The target is an endonuclease domain-containing protein from Agreia.

Target sequence: MIDALIDAVQCQPEEYSVVVIDSALNKGLVTLRQLEAAFERLPRRYTRALGRADGRSQSGTETLVRLRLRALGIRVSLQVRVSGVGYVDLIVGDRFVLECDSRRFHTGHERYHGDRLRDRELIRLGYLPMRLTYEMIMFDWPETLETILSRVRRREHLWPRRSKTGKTAARRTKTRDEDGSS

The site spans helices, loops and strands, and it is rich in arginine. The binder is a nanobody, numbered sequentially rather than by an antibody scheme.

Starting nanobody: QVQLVESGGGLVQPGGSLRLSCAASGFTVLYYAMAWFRQAPGKEREGVSWLFSDGGEKTYVDSVKDRFTISRHNANNTVYLQMNMLKPEDTAIYYCAAAERSTPEPTAEIADYWGQGTQVTVSS

This is the structural model for those sequences.
Amino acid sequence: MIDALIDAVQCQPEEYSVVVIDSALNKGLVTLRQLEAAFERLPRRYTRALGRADGRSQSGTETLVRLRLRALGIRVSLQVRVSGVGYVDLIVGDRFVLECDSRRFHTGHERYHGDRLRDRELIRLGYLPMRLTYEMIMFDWPETLETILSRVRRREHLWPRRSKTGKTAARRTKTRDEDGSS
Amino acid sequence: QVQLVESGGGLVQPGGSLRLSCAASGFTVLYYAMAWFRQAPGKEREGVSWLFSDGGEKTYVDSVKDRFTISRHNANNTVYLQMNMLKPEDTAIYYCAAAERSTPEPTAEIADYWGQGTQVTVSS
Repeated sequence: MIDALIDAVQCQPEEYSVVVIDSALNKGLVTLRQLEAAFERLPRRYTRALGRADGRSQSGTETLVRLRLRALGIRVSLQVRVSGVGYVDLIVGDRFVLECDSRRFHTGHERYHGDRLRDRELIRLGYLPMRLTYEMIMFDWPETLETILSRVRRREHLWPRRSKTGKTAARRTKTRDEDGSS
Repeated sequence: QVQLVESGGGLVQPGGSLRLSCAASGFTVLYYAMAWFRQAPGKEREGVSWLFSDGGEKTYVDSVKDRFTISRHNANNTVYLQMNMLKPEDTAIYYCAAAERSTPEPTAEIADYWGQGTQVTVSS
């Protein structure tokens, strides 16, 4: 496992090296101690990939979106629990939820109704959900990114400032820390 | 061999400040999820703050939000907890912890390595 991982990391751009490392950590196939030891003998450019890894990402598309947004200085939280909804893939800022589809094609057993019920509940709680398809992430990223950036520029990713309730999501039953936000 | 050594605890008056340090050896703090936990007398150990791997995300328990700040310094392989506006209820033994497993919920059960703890006492 370690040898195959090291070979893959050396043959790919840094972004995809992080995807492979995240997947191995998430699935429990390697430990960070094993990776540190193995990377010690590699050129330093490969240790940058290890420094950017986070095994909480459930898929390669989650990793890619995380890396790309954080490279632009955008605050991103991973795998955040939202009371009444469950875990969401990413939150940009306070309330801008990104759900990343990991599958290249939608098969016939797509759970689109359940996804819409999740979106409805997120909206009721004051979140701004956006679903990113595999194609949007892998083949149409510039347009996808511009849509994300347009919302960030308008500060839609932040809870509204109010003199009476500006720091909290007043209708939520949980605090910001339980949502995994930074 | 992994080792975490806390320091910086002590006695402080309410409203005061302390900075806890956690020096790590045997691994690189940059790669790990790092945390502070605390245990008050007669209470269960509770998570105070997490700094997730890559350093891009931090969390705090509500009772310390806006008063405590977790940070790290990669050159000296050390994690800090800056504690401001200290209250008597912050009195506890504070533990540094590290996790190899990244999970959505940062609980004590996922921590793989622990320091010995440092006492913080906030008393008038």

Initially, CDR1 lies against target Leu32, Glu36 and Leu50, CDR2 faces target Arg56 and Arg70, and CDR3 reaches target Arg81 and Tyr87. Every structure here is predicted, and every binding outcome is inferred from those models, never measured. Each candidate is built on and compared with the template, the best design so far. Residues belong to the nanobody unless marked as the target's.

## Candidate 1

What does T28V+Y31T do in CDR1? The result is expected to be a much weaker binder, with no reliable pose. In the template, Thr28 hydrogen-bonds to target Glu36, and Tyr31 rests against target Glu36, Leu50 and Gly51. Valine lacks the hydroxyl and threonine lacks the ring, so either loss could matter.

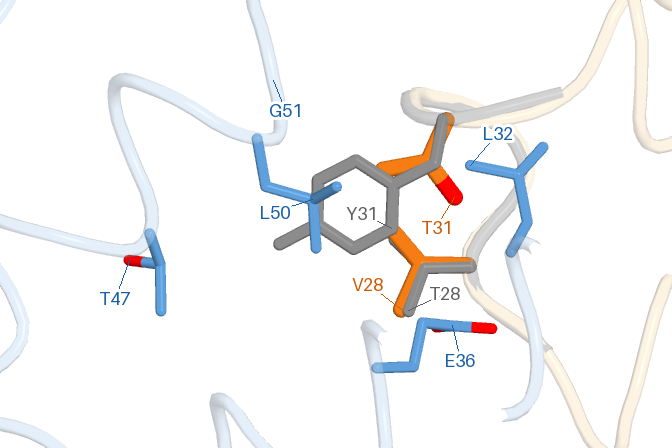
T28V+Y31T on the template's pose near target Glu36, Leu50 and Gly51, with old side chains gray, new ones orange and target residues blue. Each close-up shows one of several predicted models, with close polar atoms joined by dashes; the text counts only contacts that most of the models share.

## Candidate 2

How does Y31S+E105Y fare? Again a far weaker binder is expected, and its placement is uncertain. Serine gives up the Tyr31 ring, while tyrosine cannot reproduce the salt bridge from Glu105 to target Arg81. Both are plausible costs.

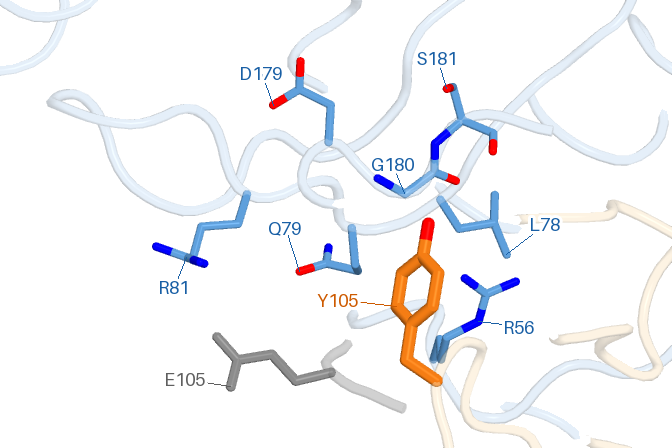
E105Y on the template's pose, near target Gln79 and Arg81.

## Candidate 3

What follows from F27I+A111M? This candidate is expected to be a stronger binder and becomes the template. Position 27 only grazes target Arg33 and Glu36 before and after, and position 111 makes no lasting contact. Elsewhere, Glu100 and Tyr113 gain hydrogen bonds to target Arg33, suggesting an indirect benefit from one or both changes.

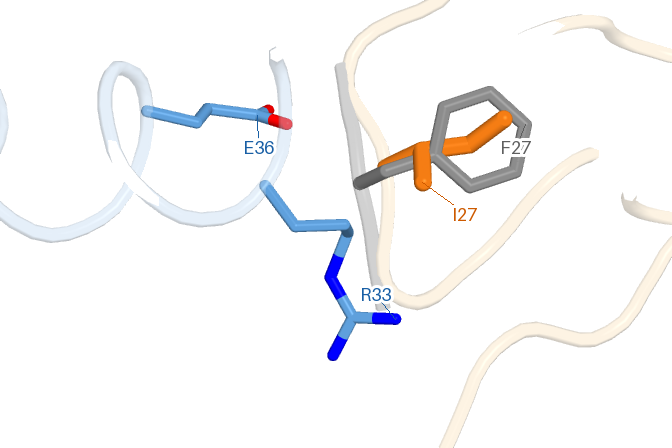
F27I beside target Arg33 and Glu36.

## Candidate 4

Does L30N+S53H+D54Q help? No, it is expected to be a much weaker binder. The pose moves, and position 30 loosens its contact with target Gly51. His53 leans on target Asp54, whereas serine hydrogen-bonded to the backbone of target Ala53. Neutral Gln54 loses the salt bridges to target Arg66 and Arg70, probably a poor trade on this positive surface.

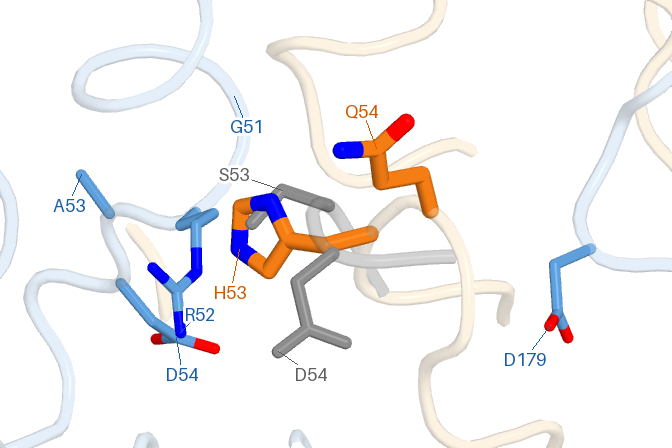
S53H+D54Q near target Arg52, Ala53 and Asp54, with the template laid onto the new pose.

## Candidate 5

Where does I27Q+E57T lead? It gives what is expected to be a far weaker binder, without a dependable pose. Ile27 is peripheral, but Glu57 forms salt bridges with target Arg56 and Arg70 and hydrogen-bonds to the backbone of target Leu78. Short, uncharged threonine is the likelier cause, though it is not tested alone.

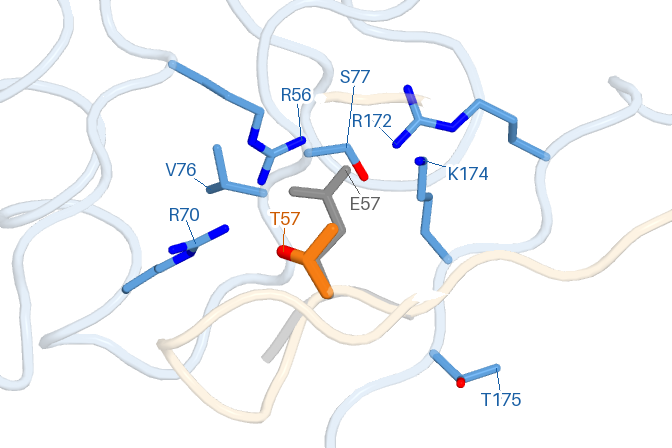
E57T on the template's pose, near target Arg56, Arg70 and Ser77.

## Candidate 6

What about A33L+F52Y+E100D? A stronger binder is expected, and all three changes carry forward. Position 33 stays off the interface, and Tyr52 keeps an aromatic ring against target Arg56. The shorter Asp100 touches target Thr31 while still bonding to the backbone of target Leu32 and Arg33.

Nanobody Asp54 gains a backbone hydrogen bond with target Arg70, although Tyr113 loses its bond to target Arg33. The loops may fit more closely, but no single change can take the credit.

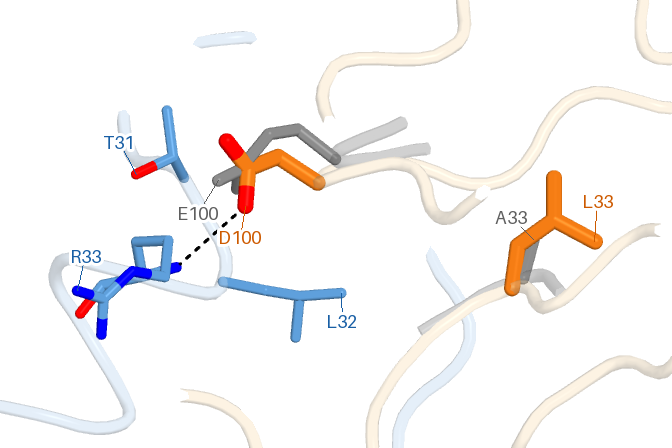
A33L+E100D with target Thr31, Leu32 and Arg33.

## Candidate 7

How does the new template take E57Q+K58G+Y113F? The candidate is expected to be a much weaker binder. In an altered pose, Gln57 lies against target Arg75, without glutamate's salt bridges to target Arg56 and Arg70. Position 58 remains out of contact, and Phe113 still meets target Arg33. The lost negative charge is a likely cause, though glycine may also loosen CDR2.

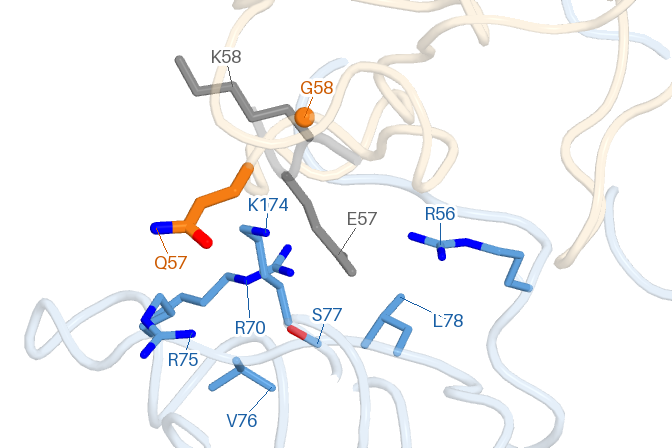
E57Q+K58G with target Arg56, Arg70 and Arg75.

## Candidate 8

What comes of I27F+Y52F+T103P? A far weaker binder is expected, and no convincing pose emerges. Two changes restore starting residues, including the phenylalanine that lay against target Arg56. Thr103 only brushes that arginine, so contacts explain little. Proline might distort CDR3.

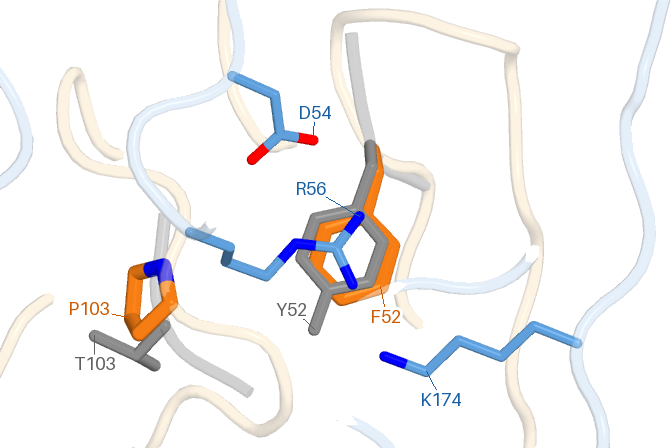
Y52F+T103P on the template's pose, near target Asp54 and Arg56.

## Candidate 9

Is I27V+E57G+P104Y an improvement? It is expected to be a much weaker binder and cannot be placed reliably. Beyond trimming peripheral Ile27, it removes the Glu57 carboxylate and puts a bulky ring where Pro104 fits against target Arg56, Gln79 and Tyr87. Lost charge pairing and altered loop shape could both contribute.

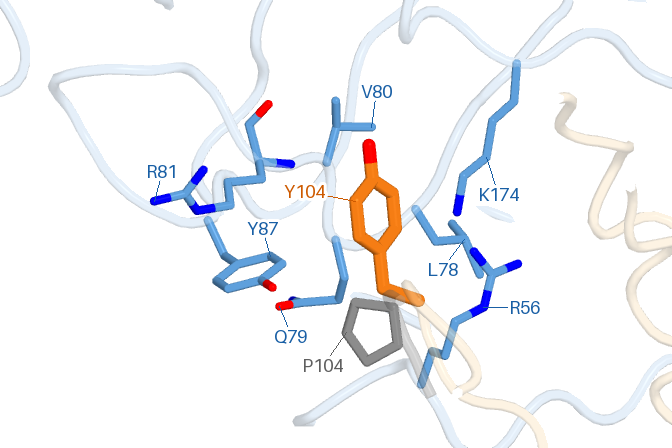
P104Y on the template's pose, near target Arg56, Gln79 and Tyr87.

## Candidate 10

What happens with Y31F+K58R+R101Y? This too is expected to be a far weaker binder, with an unresolved pose. Position 31 keeps its ring but loses its hydroxyl. In the template, Lys58 has no stable contact and Arg101 just skims target Leu32, so the contacts offer no clear explanation.

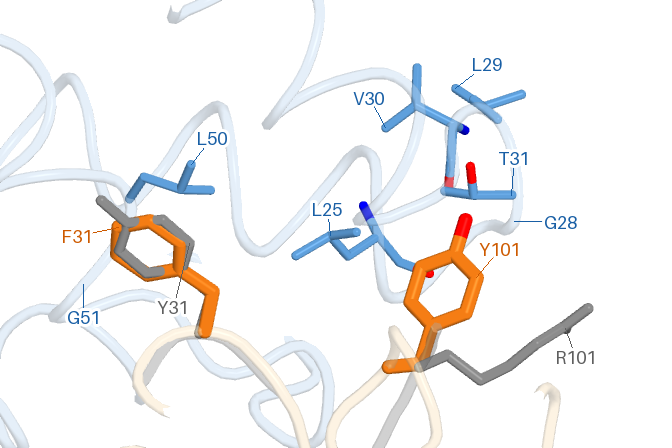
Y31F+R101Y on the template's pose, near target Leu25, Thr31 and Leu50.

## Candidate 11

How does I27F+T103V compare? It is expected to bind about as well as the template, which is kept. Phe27 grazes target Glu36, and valine, similar in shape to threonine, keeps a faint contact with target Arg56. The pose adjusts and Asp100 adds contacts with target Thr31 and Leu32, for no predicted net gain.

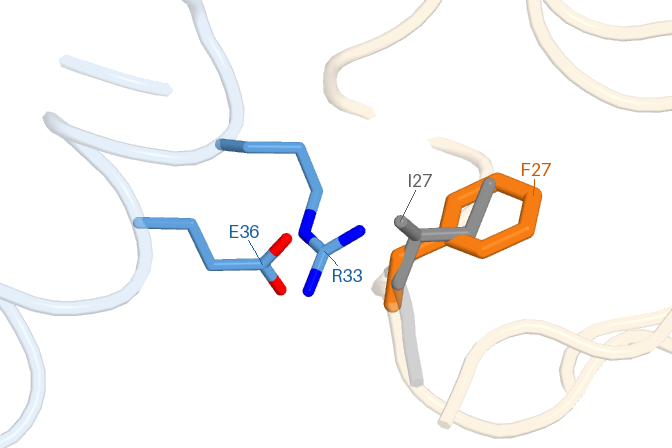
I27F beside target Arg33 and Glu36.

## Candidate 12

What does L30K+T103V+Y113M bring? It is expected to be a stronger binder and takes over as the template. Position 30 has no steady contact before or after, Val103 brushes target Arg56, and flexible methionine replaces tyrosine against target Arg33.

As the pose moves, that arginine gains a salt bridge with Asp100 and closer contact with Ile27. Methionine may make room for this arrangement, but its effect is not isolated.

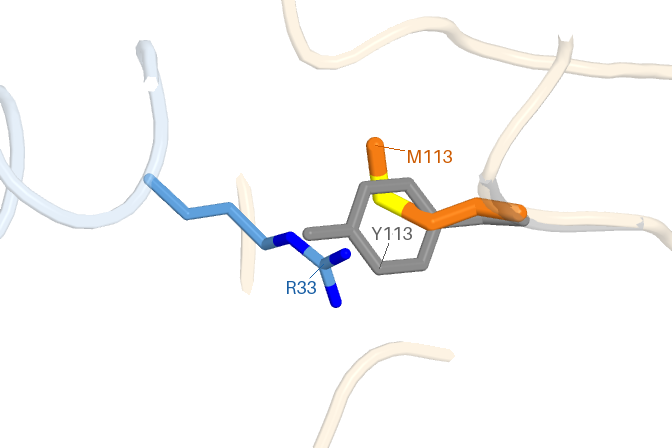
Y113M beside target Arg33.

## Candidate 13

What is the effect of Y32T+S53F? A much weaker binder is expected, with no trustworthy pose. Tyr32 lies against target Leu32 and Arg33 and hydrogen-bonds to target Glu36, a reach threonine probably lacks. Phenylalanine cannot copy the Ser53 hydroxyl's bond to the backbone of target Ala53, and may crowd it.

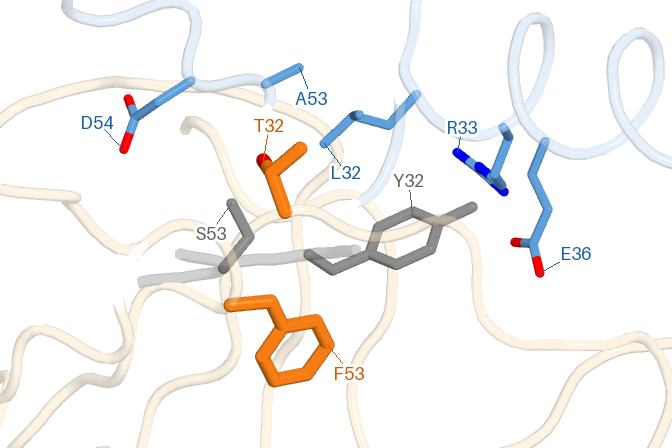
Y32T+S53F on the template's pose, near target Leu32, Glu36 and Ala53.

## Candidate 14

How about Y31R+A99E? This pair is expected to make a far weaker binder, and its placement is unclear. Arginine replaces the ring lying on target Glu36, Leu50 and Gly51, while glutamate adds bulk where Ala99 skims target Leu32. Charges may be poorly accommodated beside these leucines.

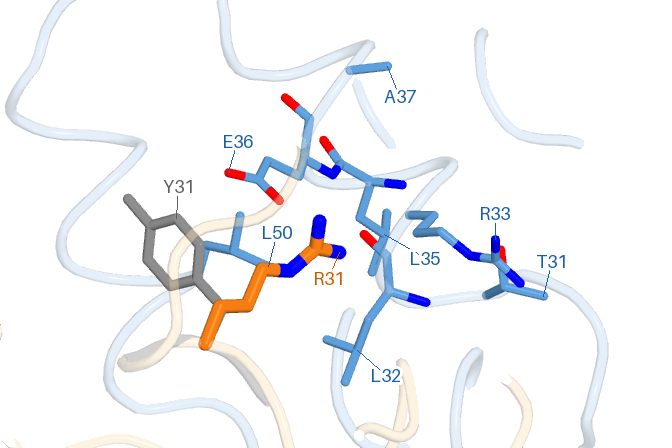
Y31R on the template's pose, near target Leu32, Glu36 and Leu50.

## Candidate 15

Does D54P+G56A+D112V pay off? It is expected to be a much weaker binder. Pro54 rests along target Gly51 to Asp54 but loses aspartate's salt bridge and backbone hydrogen bond with target Arg70. Neighbouring Ser53 also loses its bond to target Ala53. Position 56 stays out of contact and position 112 remains marginal, so disruption around position 54 seems the likeliest cause.

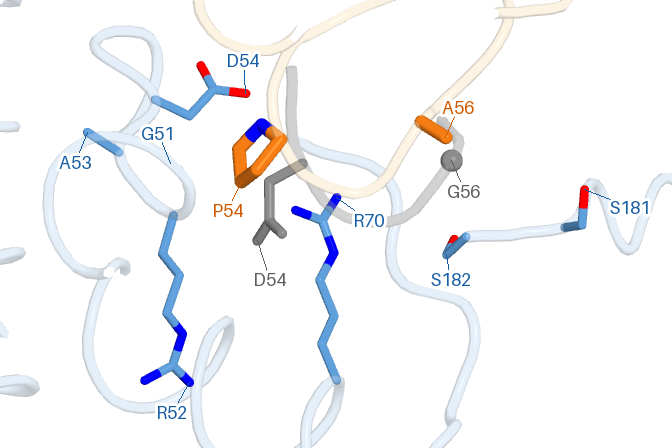
D54P+G56A with target Arg52, Ala53 and Arg70.

## The resulting design

Candidate 12 is the best overall and is expected to be a much stronger binder than the starting nanobody. It carries F27I+L30K+A33L+F52Y+E100D+T103V+A111M+Y113M.

Final sequence: QVQLVESGGGLVQPGGSLRLSCAASGITVKYYLMAWFRQAPGKEREGVSWLYSDGGEKTYVDSVKDRFTISRHNANNTVYLQMNMLKPEDTAIYYCAAADRSVPEPTAEIMDMWGQGTQVTVSS

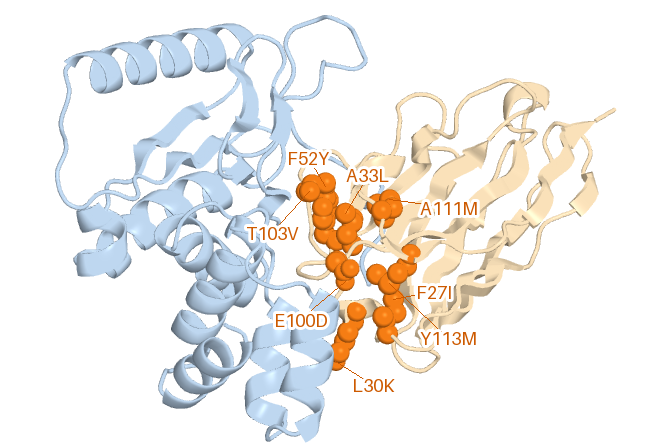
The final complex, with the target pale blue, the nanobody pale orange and side chains that differ from the start as orange spheres.

What does this target want from a binder? The predictions favor acidic side chains facing its arginines: Asp54 at target Arg70, Glu57 at target Arg56 and Arg70, Asp100 at target Arg33, and Glu105 at target Arg81. Around target Glu36, they favor the Thr28 hydroxyl and tyrosines at 31 and 32. An aromatic ring at 52, a small hydrogen-bonding residue at 53 and proline at 104 complete the core, with nonpolar Ile27 and Met113 flanking target Arg33.

Because the changes come in groups, these preferences are inferences. The predicted gains preserve the core chemistry and adjust its surroundings. The models argue against neutralizing the interface acids, replacing either CDR1 tyrosine, enlarging Ser53 or, more tentatively, putting proline at 103.